The target is a phage tail protein from Lactobacillaceae: MSVKISAKQELGVTKLFEVKESNKNIRATWELQKMMTKLSIVQETVGDSPADFEKVIDTMLDVQTKTINYIVNTLGLDDKQAAKVDEMEFNDTMTFAVRISSELLHIEAQPADEKETGLED

The starting design is a 90-residue minibinder: SKFHFFRLPAPVLLFNFQFIQYFKKNITAEDFKELFGDDDDEDDYTIEELLDELAKILVKMMSSKEVSDDEKKQIRDLLKNNGFGHYLNQ

The site is mostly helical. Target Trp30, Met94, Val98 and Ile107 offer hydrophobic surface, Thr37 and Ser40 offer hydroxyls, and Lys34, Lys38 and Glu44 add charge. All structures and outcomes here come from computation, not measurement. Each round makes replacements in the incumbent, the best design so far.

## Round 1

Binder Tyr22 contacts target Ile107, and binder Ile57 meets target Ser40, Ile41 and Glu44; binder Leu14 and Leu50 make little contact. Does p.Leu14Ala/p.Tyr22Phe/p.Leu50Glu/p.Ile57Leu make the binder stick better?

No, predicted binding is far worse, and the binder cannot be placed reliably. Losing two helical leucines may undermine its fold, but no single replacement can be blamed.

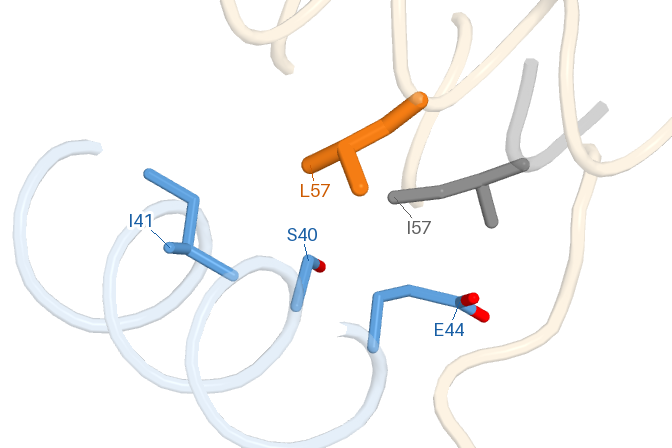
Binder p.Ile57Leu (old side chain gray, new orange) is shown with target Ser40, Ile41 and Glu44 (blue). These views use one predicted model apiece and draw its polar contacts as dashes; the discussion ignores those that don't recur across predictions.

## Round 2

Asn16, in the binder's first helix, touches target Thr37 and hydrogen-bonds to target Ser40. Is binding diminished in the p.Asn16Leu variant?

Yes, predicted binding is diminished. Leucine reaches target Gln33, Met36 and Thr37, but this packing apparently cannot make up for the lost hydrogen bond.

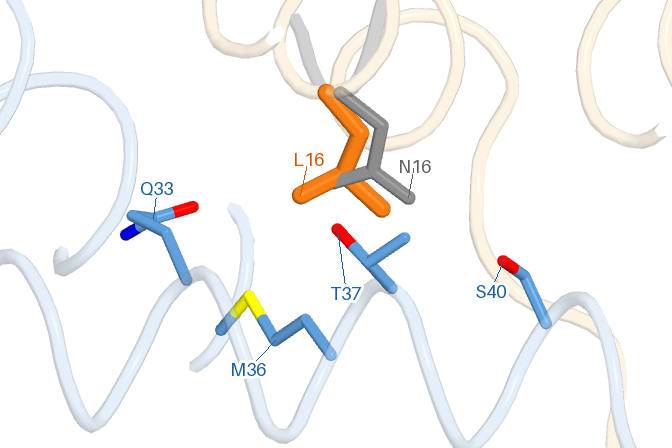
Binder p.Asn16Leu appears beside target Gln33, Met36, Thr37 and Ser40.

## Round 3

Binder Phe15 nestles among target Gln33, Val98, Ser101, Ser102 and Ile107. Binder Leu54, Lys60 and Asp70 respectively touch target Thr37, pair with Glu44 and graze Ala112. Is p.Phe15His/p.Leu54Phe/p.Lys60Glu/p.Asp70Tyr likely to harm binding?

Yes, severe harm is predicted, with no dependable binding arrangement. Polar histidine may suit the pocket poorly, and glutamate may repel target Glu44, though neither effect is isolated.

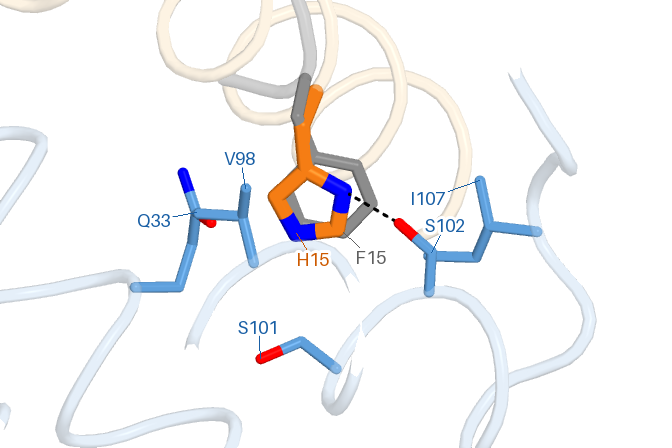
Binder p.Phe15His is shown with target Gln33, Val98, Ser101, Ser102 and Ile107.

## Round 4

Binder Asn16 still engages target Thr37 and Ser40. Does the p.Asn16Gln variant gain or lose affinity?

Neither; computed affinity is essentially unchanged, and the incumbent stays. Glutamine keeps both interactions and adds a hydrogen bond to target Met36's backbone, suggesting that either amide serves.

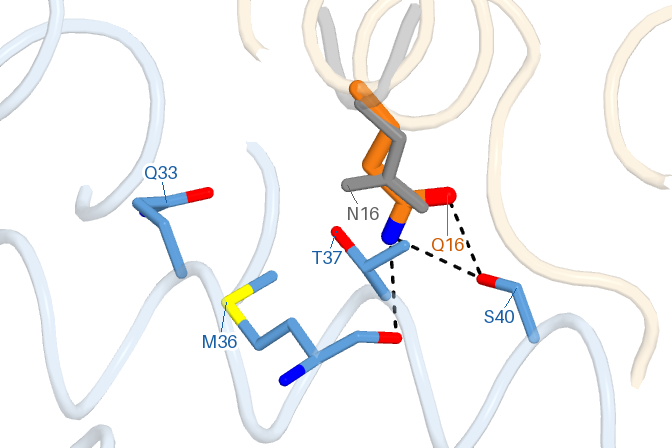
Binder p.Asn16Gln appears with target Met36, Thr37 and Ser40.

## Round 5

Val12, in the binder's first helix, rests against target Met94 and Val98. What does p.Val12Ala do to target engagement?

Weaker engagement is predicted. Alanine only brushes target Val98, the binder shifts, and its Asn16 loses the bond to target Ser40. Valine's bulk probably helps seat the helix.

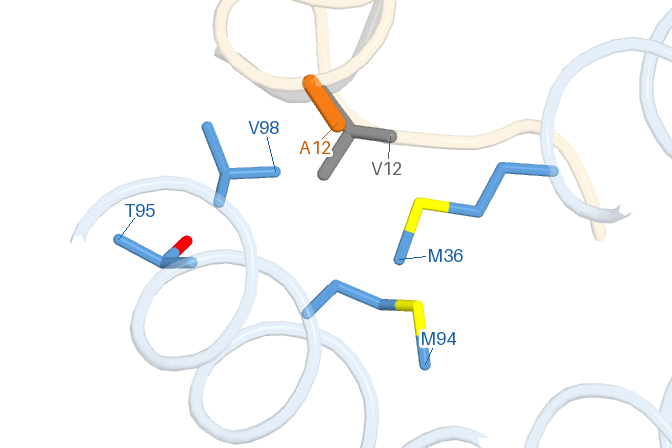
Binder p.Val12Ala is shown near target Met94 and Val98.

## Round 6

Binder Asn16 lies against target Thr37 while bonding to target Ser40. Does p.Asn16Val improve the binder's hold?

No, modelled binding is worse. Valine retains the contact with target Thr37, so its inability to form a side-chain hydrogen bond is the likely cost.

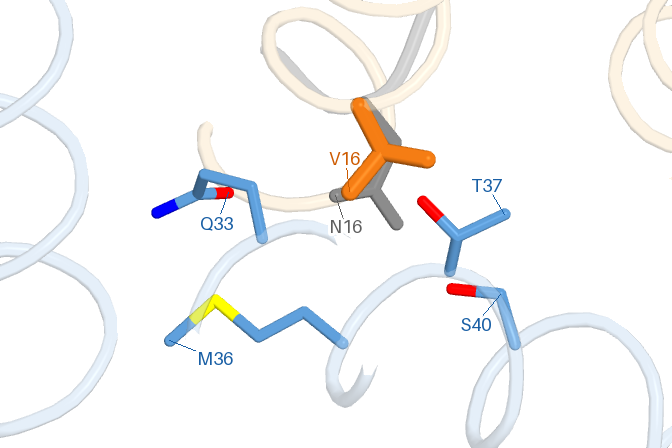
Binder p.Asn16Val appears beside target Thr37 and Ser40.

## Round 7

Lys60, in the binder's third helix, forms a salt bridge with target Glu44. Is binding diminished by p.Lys60Arg?

No, predicted binding holds about level, and lysine stays. Arginine preserves the bridge, suggesting that either positive side chain suffices.

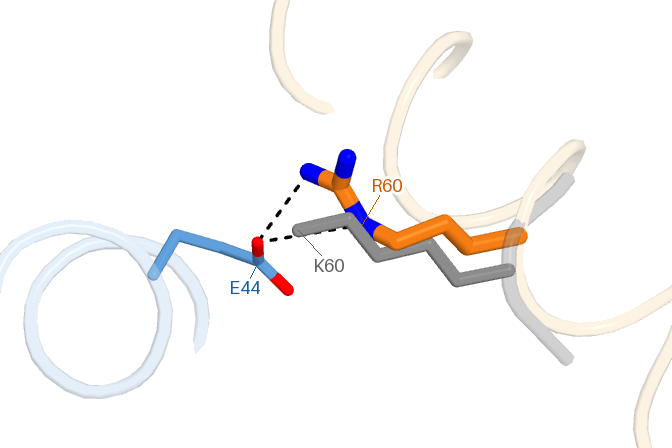
Binder p.Lys60Arg is shown with target Glu44.

## Round 8

Lys73, in the binder's fourth helix, contacts target Asp113. Is p.Lys73Gln likely to be harmful?

No, it is predicted to be neutral, and the incumbent stands. Glutamine finds no lasting partner, so the original contact seems dispensable.

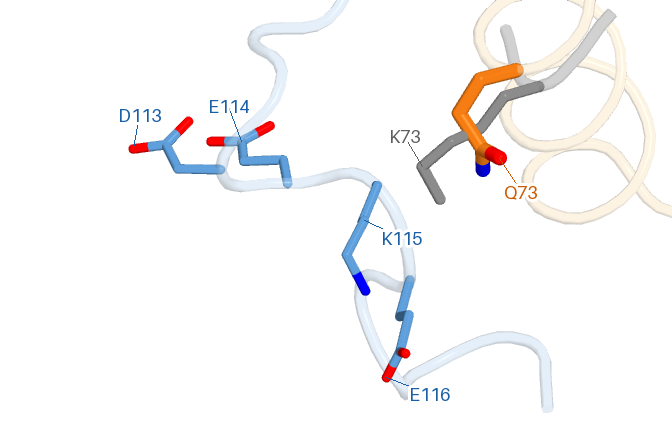
Binder p.Lys73Gln appears with target Asp113 through Glu116.

## Round 9

With p.Asn16Pro replacing the binder's amide beside target Thr37 and Ser40, is affinity gained or lost?

Predicted affinity falls. Proline merely skims target Gln33 and Thr37, and the binder moves. It cannot bond to target Ser40 and may also distort the helix.

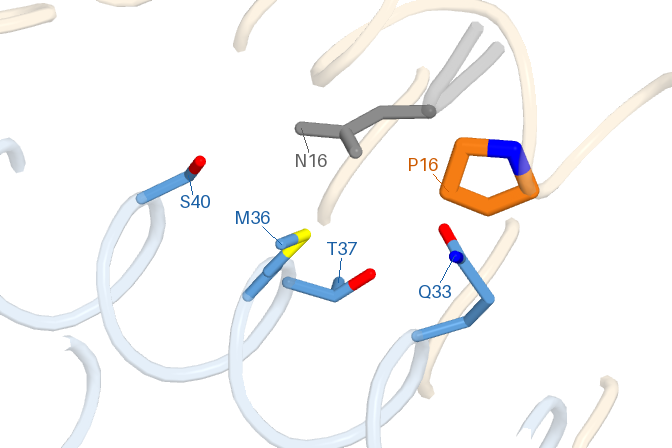
Binder p.Asn16Pro is shown near target Gln33, Thr37 and Ser40.

## Round 10

Leu35, in the binder's second helix, touches target Trp30 and hydrogen-bonds through its backbone to target Lys34. How does p.Leu35Phe affect engagement?

Stronger engagement is predicted, making this the incumbent. Phenylalanine keeps both interactions and also lies against target Lys34. Its broad ring plausibly covers the tryptophan and the lysine's hydrocarbon stem better.

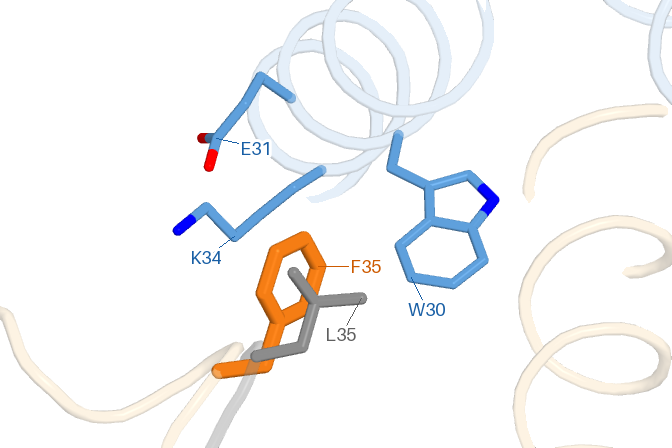
Binder p.Leu35Phe appears with target Trp30, Glu31 and Lys34.

## Round 11

Binder Pro9 and Val12 together cover target Asn91, Met94 and Val98. Binder Tyr22 meets target Leu105 and Ile107, and binder Leu54 meets target Thr37. Does p.Pro9Val/p.Val12Arg/p.Tyr22Glu/p.Leu54Gln make the binder stick better?

No, computed binding is far worse. The binder shifts and its Val9 loses contact, although its Arg12 and Glu22 still touch the target and its Gln54 hydrogen-bonds to target Thr37. Charges against hydrophobic surface may contribute, but the effects cannot be separated.

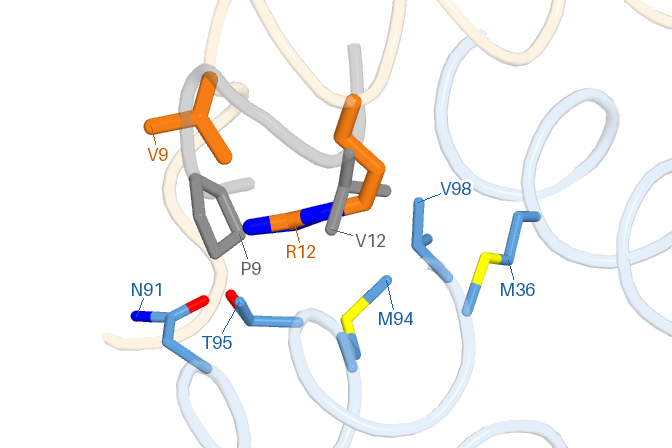
Binder p.Pro9Val/p.Val12Arg is shown with target Asn91, Met94 and Val98.

## Round 12

Phe3, in the binder's opening loop, leans on target Phe53. Is binding diminished in the p.Phe3Tyr variant?

No, predicted binding is much the same, and phenylalanine stays. Tyrosine keeps the aromatic contact, its hydroxyl apparently adding little.

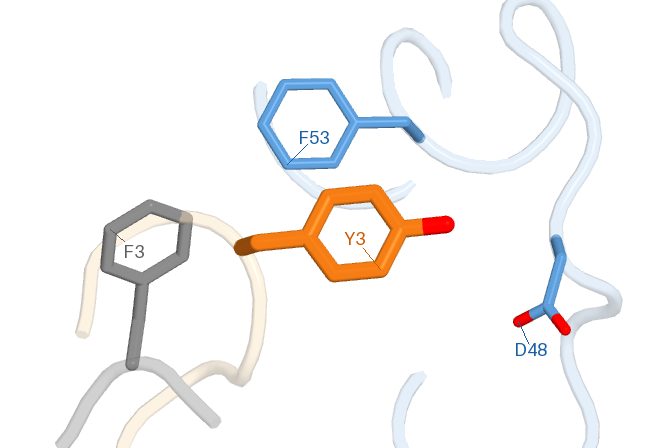
Binder p.Phe3Tyr appears near target Asp48 and Phe53, with the old binder overlaid on the new pose.

## Round 13

Asp43, in a binder loop, has no consistent target partner. Is p.Asp43Phe likely to harm binding?

No, a benefit is predicted, and it joins the incumbent. The ring settles against target Lys38 and Ile41, probably burying nonpolar surface that aspartate leaves unused. Binder Asp38 also gains a salt bridge to target Lys34.

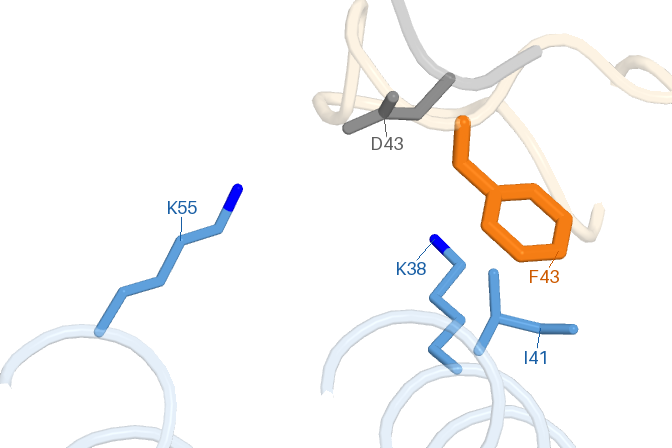
Binder p.Asp43Phe is shown with target Lys38, Ile41 and Lys55.

## Round 14

Gln18, in the binder's first helix, hydrogen-bonds to target Glu108's backbone. Does the p.Gln18Lys variant gain or lose affinity?

Neither; modelled affinity hardly moves, so glutamine remains. Lysine keeps the bond and touches target Ile107, while binder Tyr22 loses a hydrogen bond to target Trp30. Either donor seems adequate at position 18.

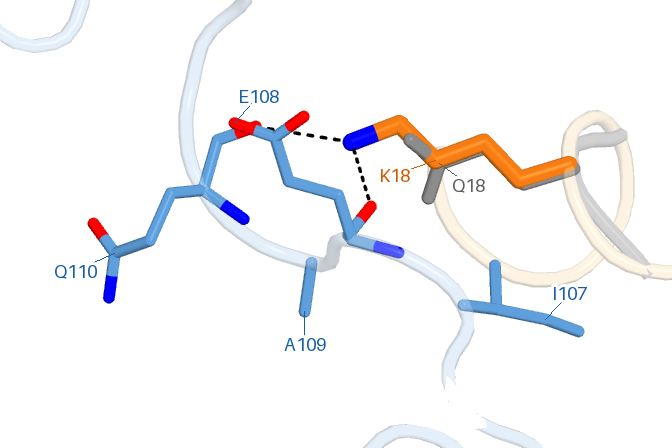
Binder p.Gln18Lys appears beside target Ile107 and Glu108.

## Round 15

Binder Phe6, in the opening loop, contacts target Ile57 and Met60 and bonds through its backbone to target Gln43. Binder Phe23 touches target Trp30; binder Ile47 and Asp70 lack regular target contacts. What follows for engagement from p.Phe6Leu/p.Phe23Leu/p.Ile47Ala/p.Asp70Lys?

Stronger engagement is expected, and all four replacements carry forward. Binder Leu6 keeps the old interactions and adds packing against target Gln43 and Val56. Binder Leu23 still meets target Trp30, while the other two remain unengaged. Elsewhere, binder Asp39 gains a salt bridge with target Lys38. Leucine may fit better at position 6, but the credit belongs to the group.

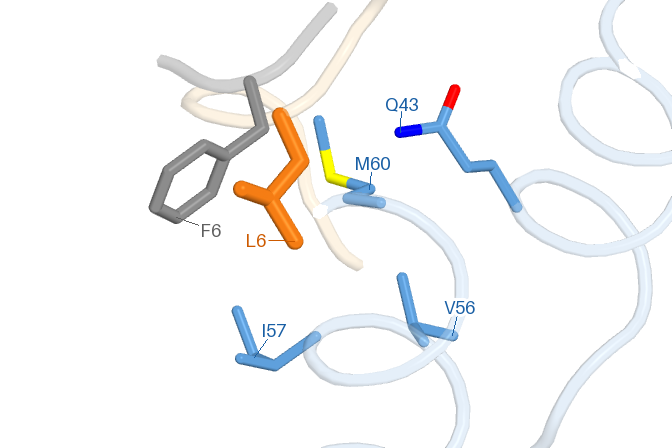
Binder p.Phe6Leu is shown with target Gln43, Val56, Ile57 and Met60.

## Round 16

Binder Gln18 now touches target Ile107 as well as bonding to target Glu108's backbone. Does p.Gln18Lys improve binding in this setting?

No, predicted binding stays roughly where it was, and the incumbent is retained. Lysine reproduces both interactions, which probably explains the tie.

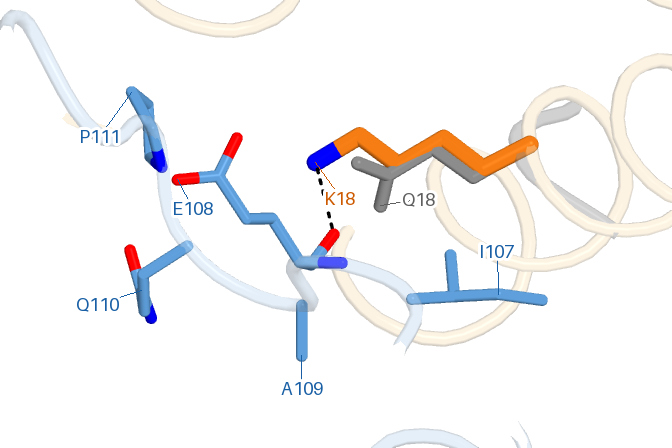
Binder p.Gln18Lys appears with target Ile107 through Pro111.

## What the predictions favor

The best design carries p.Phe6Leu/p.Phe23Leu/p.Leu35Phe/p.Asp43Phe/p.Ile47Ala/p.Asp70Lys, has a confidently modelled interface, and is predicted to bind far better than the start: SKFHFLRLPAPVLLFNFQFIQYLKKNITAEDFKEFFGDDDDEFDYTAEELLDELAKILVKMMSSKEVSDKEKKQIRDLLKNNGFGHYLNQ

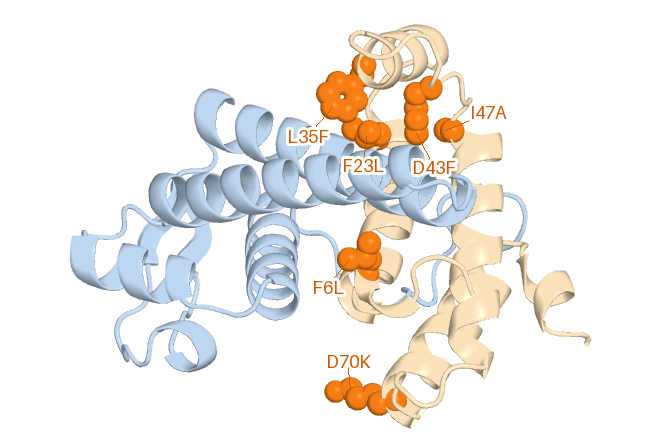
The final complex shows the target in pale blue, the binder in pale orange, and side chains that differ from the start as orange spheres.

The predictions favor a largely hydrophobic first helix, with binder Val12 against target Met94 and Val98, binder Phe15 in the neighboring pocket, and binder Phe19 and Tyr22 over target Trp30 and Leu105. Within that helix, position 16 prefers an amide, asparagine or glutamine, that can hydrogen-bond to target Ser40.

The clearest individual gains come from phenylalanine at binder position 35, against target Trp30 and Lys34, and at binder position 43, against target Lys38 and Ile41. Binder Leu6 and Leu23 are supported only as part of a group. Either lysine or arginine at binder position 60 pairs with target Glu44, and binder positions 3, 18 and 73 tolerate the replacements tried.

The predictions argue against shrinking binder Val12 or putting a nonpolar residue at position 16. Less certainly, since the evidence comes from combined replacements, they also discourage adding charge to the hydrophobic contacts or facing target Glu44 with an acidic side chain.